User: The target is Inhibitor I9 domain-containing protein, from rosids.

Target sequence: MADSTSSSTSEANVHIIYTEKPTNEEPKDYHLRTLSSVLGSDKAAKDALVYSYKEAASGFSAKLTPAQVAKISSTFL

Starting nanobody, numbered sequentially: QVQLVESGGGLVQAGGSLRLSCAASRRSSDLTLTAWFRQAPGKEREFVAKILWKDGTTTYGDSVKGRFTISRDNAEYLVYLQMDSLKPEDTAVYYCAARYVRIRGNIIYIKYYWGQGTQVTVSS

A model of the two together, with the target as the first chain:
């Protein structure tokens, strides 16, 4: 098998992010705000967002690099 | 379900000190961040301080920098907020919040929990 670790350090892949359903804001707005805090800008968040789930499941999908995934653990509220 | 319990609030004279504590019911390596927020009547909730469980990095709101100190007890999963040089404008309900993050391949679970709050009143 090819060594996938050499290509994964910089490549963005789609991730599914499950969050709580926001109470007093639209789900997409909450998801973009969450992404913006990780990615550093509203434009980057909009570009990374793939889908924003707003029905029974709460969450979104986004294209994230491994570095951005690691940053989610350290991102401020 | 995670429960956060704040303690240590009360009435104090301006210039005084208080130490708040936050206990999380779930002791898990998924706990990534604990923070303090406060809300005074008629105002929006304001960030006070946070600590990252990975490396202990702290961050403070501008209004409390230099006066408040956030710290933790790693073994007991306790977080403290030492509040010194208190001012009447520090009067608020203080909330503990915790973020839990679990990563399973390309799936990321993020969950926030909030305490019920503890009242801090600073008299002039």
């Amino acid at each position: 098998m090819a060594d996938s670790t050499s290509s994964s350090t910089s490549e963005a892949n789609v991730h599914i992010i499950y969050t709580e359903k926001p109470t007093n804001e639209e789900p997409k707005d909450y998801h973009l705000r969450t992404l913006s805090s990780v990615l550093g800008s509203d434009k980057a968040a909009k570009d990374a967002l793939v889908y924003s789930y707003k029905e029974a499941a709460s969450g979104f999908s986004a294209k994230l690099t491994p570095a951005q995934v690691a940053k989610i653990s350290s991102t401020f509220l | 379900q995670v429960q956060l319990v704040e303690s240590g609030g009360g009435l104090v004279q301006a210039g005084g000190s208080l130490r708040l504590s936050c206990a999380a019911s779930r002791r898990s390596s998924d706990l990534t961040l604990t923070a303090w927020f406060r809300q005074a009547p008629g105002k929006e909730r304001e960030f006070v301080a946070k600590i990252l469980w990975k490396d202990g990095t702290t961050t403070y709101g501008d209004s409390v920098k230099g006066r408040f100190t956030i710290s933790r007890d790693n073994a007991e999963y306790l977080v403290y907020l030492q509040m010194d040089s208190l001012k009447p404008e520090d009067t608020a309900v203080y909330y503990c919040a915790a973020r839990y993050v679990r990563i399973r391949g390309n799936i990321i679970y993020i969950k926030y929990y909030w305490g019920q709050g503890t009242q801090v009143t600073v008299s002039s």

All structures and binding outcomes here are computed rather than measured.

Do the binder swaps T32->L and Y109->R together push affinity up or down?

Reply: Neither direction, the predictions suggest. In CDR1, L32 touches the target's S73 and S74 but cannot make threonine's hydrogen bond to the S73 backbone. In CDR3, R109 rests against the target's Y18 as tyrosine does. The starting design remains the incumbent.

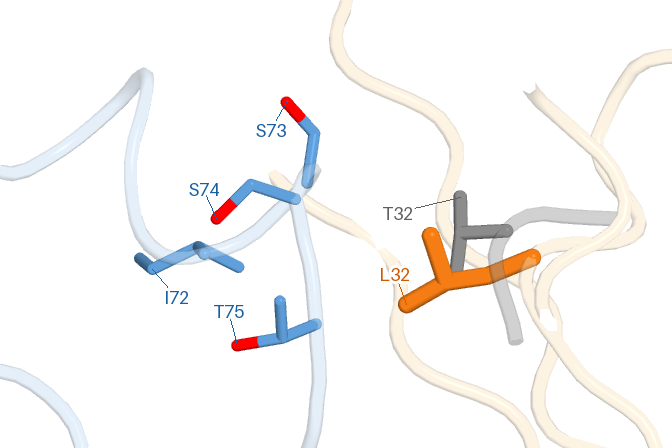
T32->L near target I72, S73, S74 and T75, with the old side chain gray, the new one orange and target residues blue. These views use one predicted model apiece and draw its polar contacts as dashes; the text follows the consensus of the predictions, so the two can differ.

User: Is this binder improved by I110->L?

Reply: It appears so in the model, and L110 joins the incumbent. Both side chains meet the target's hydrophobic I17 and I72 while their backbone pairs with Y18. Leucine may let the neighbouring CDR3 residues settle better: K111 trades its salt bridge with target E20 for contact with T19, and Y112's backbone gains a hydrogen bond to E20.

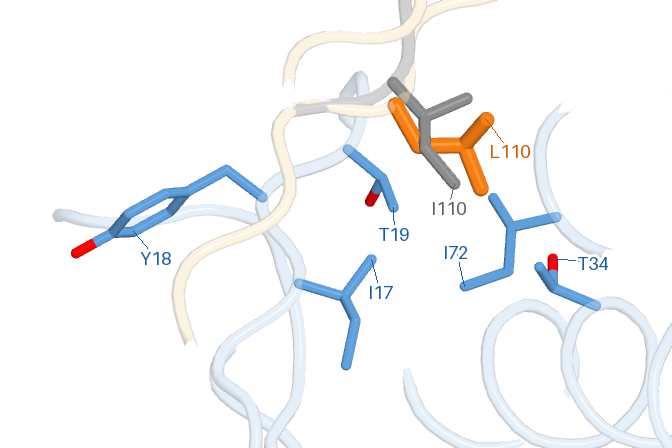
I110->L with target I17, Y18, T19, T34 and I72.

User: Comment on whether T32->S favours or disfavours binding.

Reply: It does neither, by prediction, so T32 stays. In this comparison both residues only graze the target's S73, leaving threonine's extra methyl group little to do.

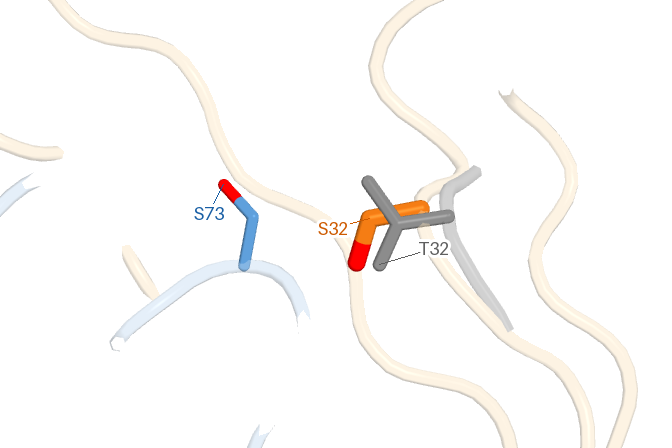
T32->S beside target S73.

User: Does Y112->D reduce the binder's affinity?

Reply: No, it raises predicted affinity, and D112 is carried forward. This CDR3 position keeps its backbone hydrogen bond to target E20 and shifts its contact from L77 to F76, while the binder's L33 gains S74 and T75. A smaller residue may seat the target's tail better, outweighing the repulsion expected between aspartate and E20.

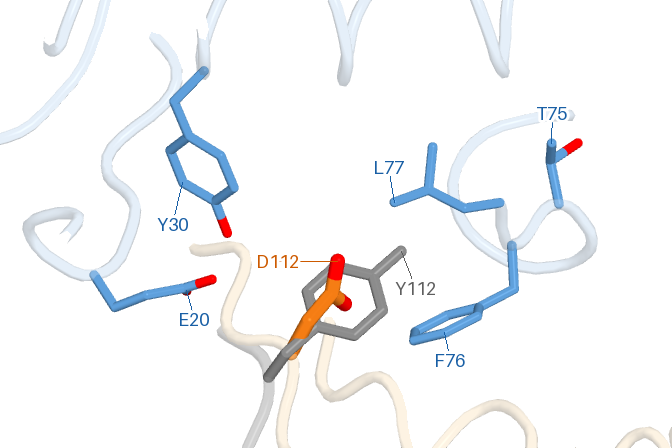
Y112->D with target E20, Y30, F76 and L77.

User: I'd welcome your opinion on which way T32->N pushes affinity.

Reply: Down, in the model, so T32 stays. Asparagine touches target S73 without the hydrogen bond threonine makes here. Since serine is tolerated with hardly any contact, the likelier cost lies elsewhere: the binder's V101 and I108 lose I72, and L33 loses T75.

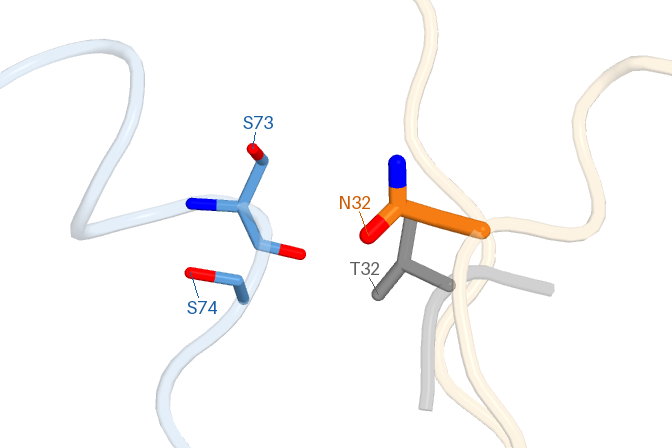
T32->N beside target S73 and S74.

User: Is the incumbent improved by L110->D?

Reply: It appears not; predicted binding worsens sharply, and L110 stays. The backbone still pairs with target Y18, but leucine's contacts with I17, T19 and I72 vanish. A charge beside this hydrophobic patch is probably costly, despite a restored salt bridge from K111 to target E20.

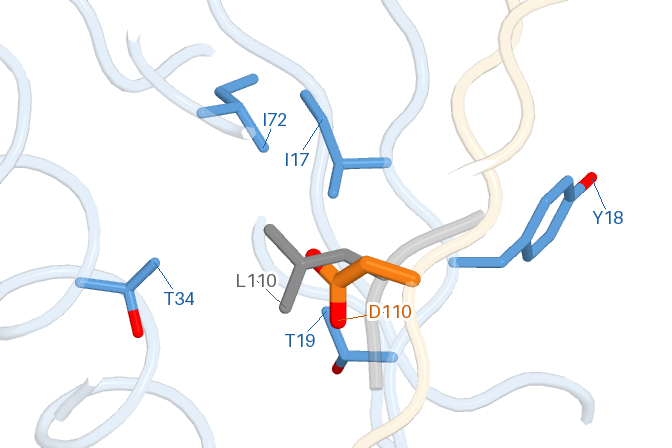
L110->D with target I17, Y18, T19 and I72.

User: Does combining I107->G and D112->Y favour or disfavour binding?

Reply: It strongly disfavours predicted binding, and neither is kept. Isoleucine lies against target Y18, whereas glycine only brushes I16 and Y18 and may loosen the CDR3 strand. Y112 keeps F76 but lacks the backbone hydrogen bond to E20. Returning to tyrosine undoes an earlier gain, so glycine's share of the loss is unclear.

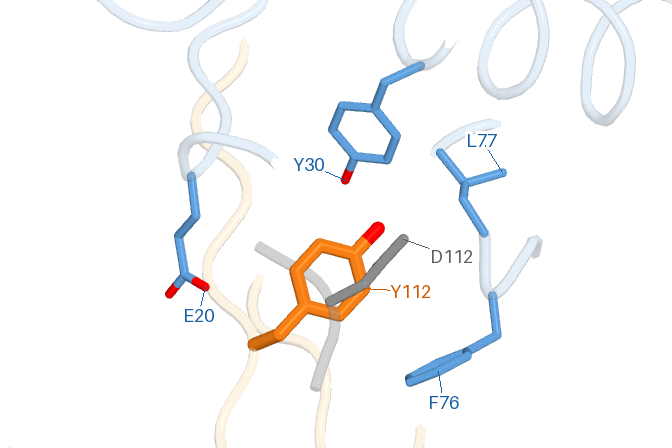
D112->Y with target E20, Y30, F76 and L77.

User: Does T32->V reduce affinity?

Reply: No, it leaves predicted affinity about as is, and T32 stays. Valine has threonine's shape and still touches target S73, but has no hydroxyl. The hydrogen bond to S73 therefore looks dispensable.

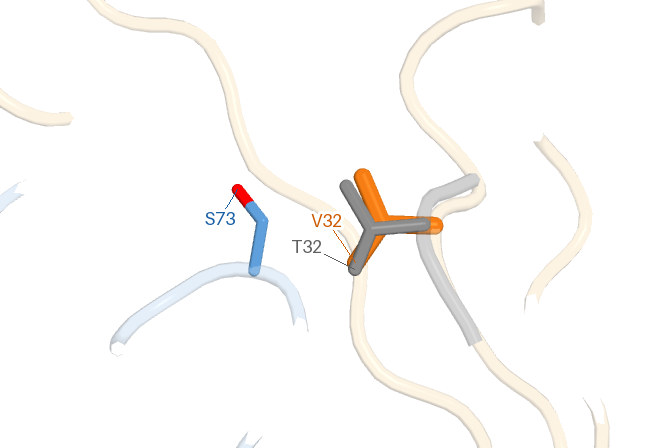
T32->V beside target S73.

User: Would D112->E move affinity up or down?

Reply: Down, by prediction, so D112 stays. Glutamate loses the backbone hydrogen bond to target E20 and touches L77 instead of F76. The binder's A97, R99 and W114 also lose F76, though K50 gains it. With charge unchanged, the extra length probably disturbs the pocket around that ring.

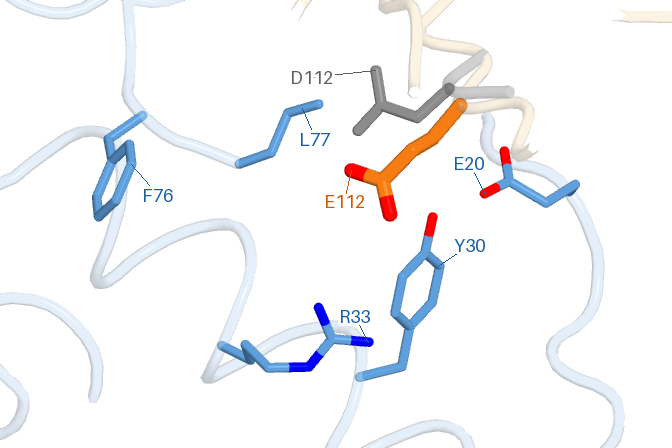
D112->E with target E20, R33, F76 and L77.

User: Is the binder improved by R99->Q together with I108->A?

Reply: It appears not; modelled binding is far worse, and both CDR3 swaps are dropped. Q99 keeps target F76 and the hydrogen bond to T75's backbone, but loses the one to I72. A108 retains backbone pairing with I16 and Y18, yet is too short to reach H15, I17, V69 and I72. That lost hydrophobic contact is a plausible cause, though neither swap is tested alone.

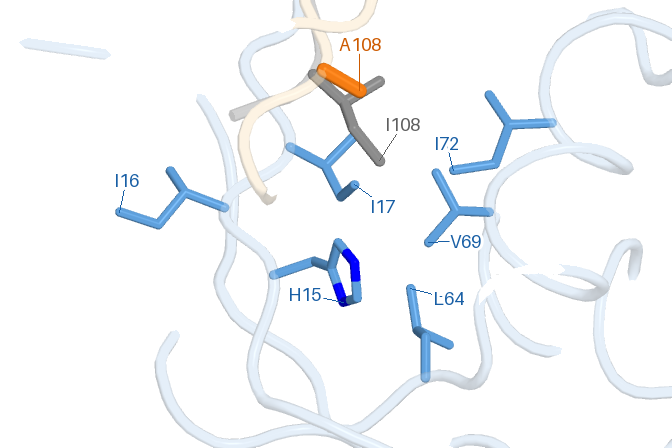
I108->A with target H15, I17, V69 and I72.

User: Comment on how L33->K affects binding.

Reply: It disfavours binding in the model, so L33 stays. This CDR1 leucine nestles against target S74, T75 and F76. Lysine keeps F76 and hydrogen-bonds to T75's backbone, but the binder's A97 and R99 lose F76. A charged side chain seems a poor lining for the pocket.

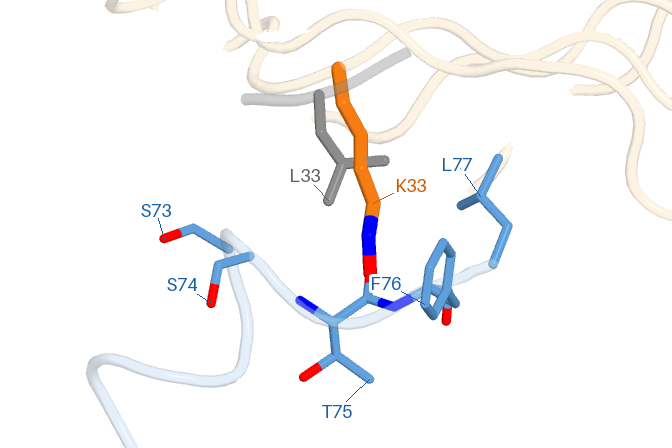
L33->K with target S74, T75 and F76.

User: Do K50->Y and K111->R together reduce affinity?

Reply: No, they raise predicted affinity, and both enter the incumbent. In CDR2, Y50 keeps lysine's hydrogen bond to the target's S74 backbone and adds a broad surface against S74, T75 and F76. R111 keeps T19 and E20 and adds hydrogen bonds to the backbone of Y18 and T19. Either or both could account for the gain.

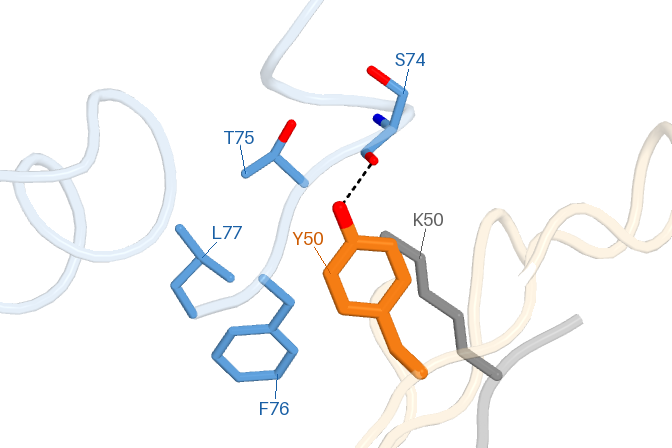
K50->Y with target S74, T75, F76 and L77.

User: What is your opinion of Y109->I: does affinity go up or down?

Reply: Neither, it seems from the model, and Y109 stays. Isoleucine only skims target Y18, where tyrosine makes fuller contact, while the binder's I107 gains I16. An aromatic ring seems optional here.

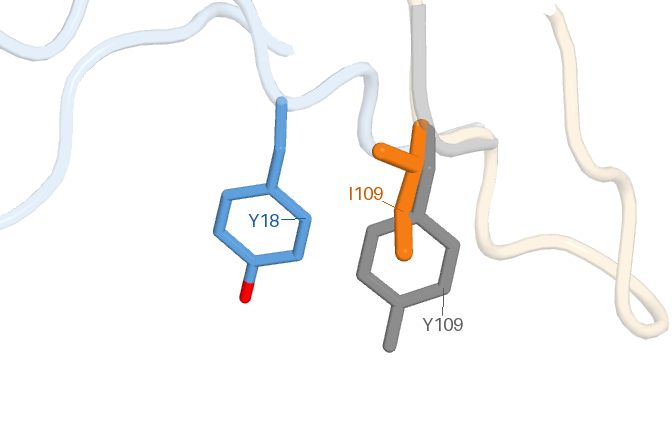
Y109->I beside target Y18.

User: Is the incumbent improved by L33->Q plus I108->L?

Reply: It appears not; predicted binding falls steeply, and neither is kept. L108 retains isoleucine's contacts and adds target V69. Q33 hydrogen-bonds to the backbone of S73, T75 and F76 but loses leucine's close fit against S74 and T75, and the binder's Y50 loses S74. The contacts point toward glutamine, although leucine's different branching could also contribute.

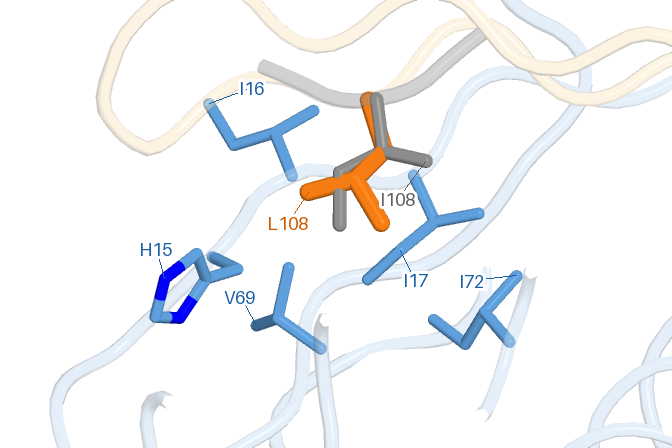
I108->L with target H15, I17, V69 and I72.

User: Does L33->V favour or disfavour binding?

Reply: It disfavours predicted binding, so L33 stays. Valine keeps target S74 and F76 but misses T75, and the binder's Y50 loses S74 and T75. Hydrophobicity alone appears insufficient; leucine's reach probably matters too.

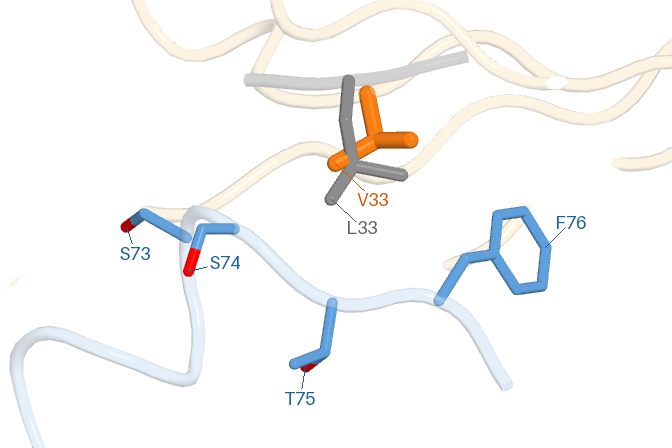
L33->V with target S74, T75 and F76.

User: Does Y50->T reduce affinity?

Reply: Yes, it reduces computed affinity, and Y50 stays. Threonine makes no lasting contact, giving up the hydrogen bond to target S74 and the surface against S74, T75 and F76. The binder's F47 also loses L77. A small side chain apparently cannot span the gap.

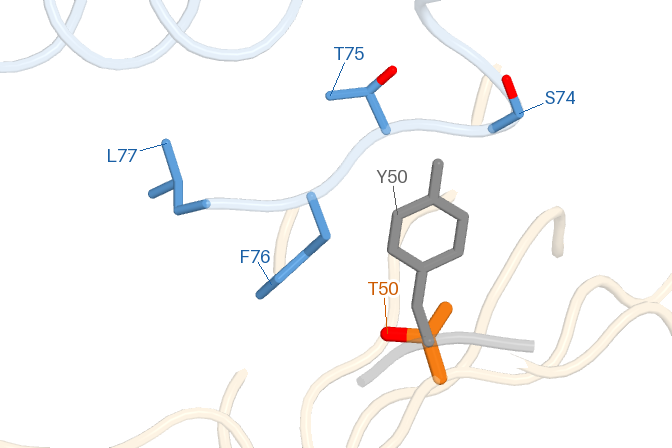
Y50->T with target S74, T75, F76 and L77.

User: Does Y109->K push affinity up or down?

Reply: Down, by prediction, so Y109 stays. Lysine scarcely reaches target Y18, but the same is true of the tolerated isoleucine. Arginine, tolerated in a paired swap, argues against charge alone. The binder's Y50 fits less closely against S74, T75 and F76, which may matter, but the local contacts leave the loss unexplained.

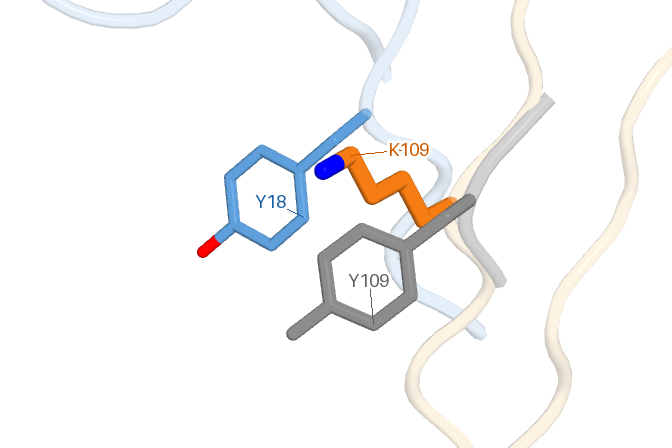
Y109->K beside target Y18.

User: Which design is best overall, and what does this target want?

Reply: The incumbent, carrying K50->Y, I110->L, K111->R and Y112->D, is predicted to bind far better than the start.

Final sequence: QVQLVESGGGLVQAGGSLRLSCAASRRSSDLTLTAWFRQAPGKEREFVAYILWKDGTTTYGDSVKGRFTISRDNAEYLVYLQMDSLKPEDTAVYYCAARYVRIRGNIIYLRDYWGQGTQVTVSS

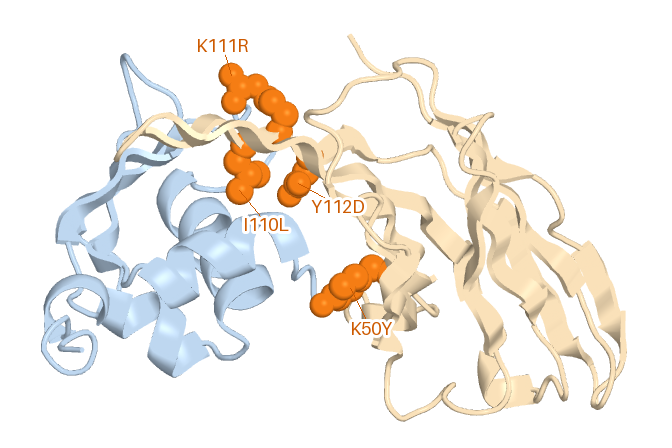
The final complex, with the target pale blue, the binder pale orange and side chains differing from the start as orange spheres.

The predictions favour a binder that holds two regions. Along the target's strand, CDR3 residues N106, I108 and L110 pair backbone to backbone with I16 and Y18. Bulky hydrophobic side chains suit 108 and 110 beside target I17, with leucine preferred to isoleucine at 110. I107 lies against Y18 and R111 bonds to the adjoining backbone, though neither is tested alone.

Around the target's tail, the predictions favour leucine at 33, a large residue such as tyrosine at 50, and short aspartate at 112. Together with the binder's F37, A97, R99 and W114, these enclose target F76. Positions 32 and 109 are more forgiving, apart from asparagine at 32 and lysine at 109.

The models argue against charge at 110, polar or shorter residues at 33, a small residue at 50, longer ones at 112 and, less certainly, trimming 107 or 108. In these predictions, added hydrogen bonds or salt bridges do not make up for lost hydrophobic fit.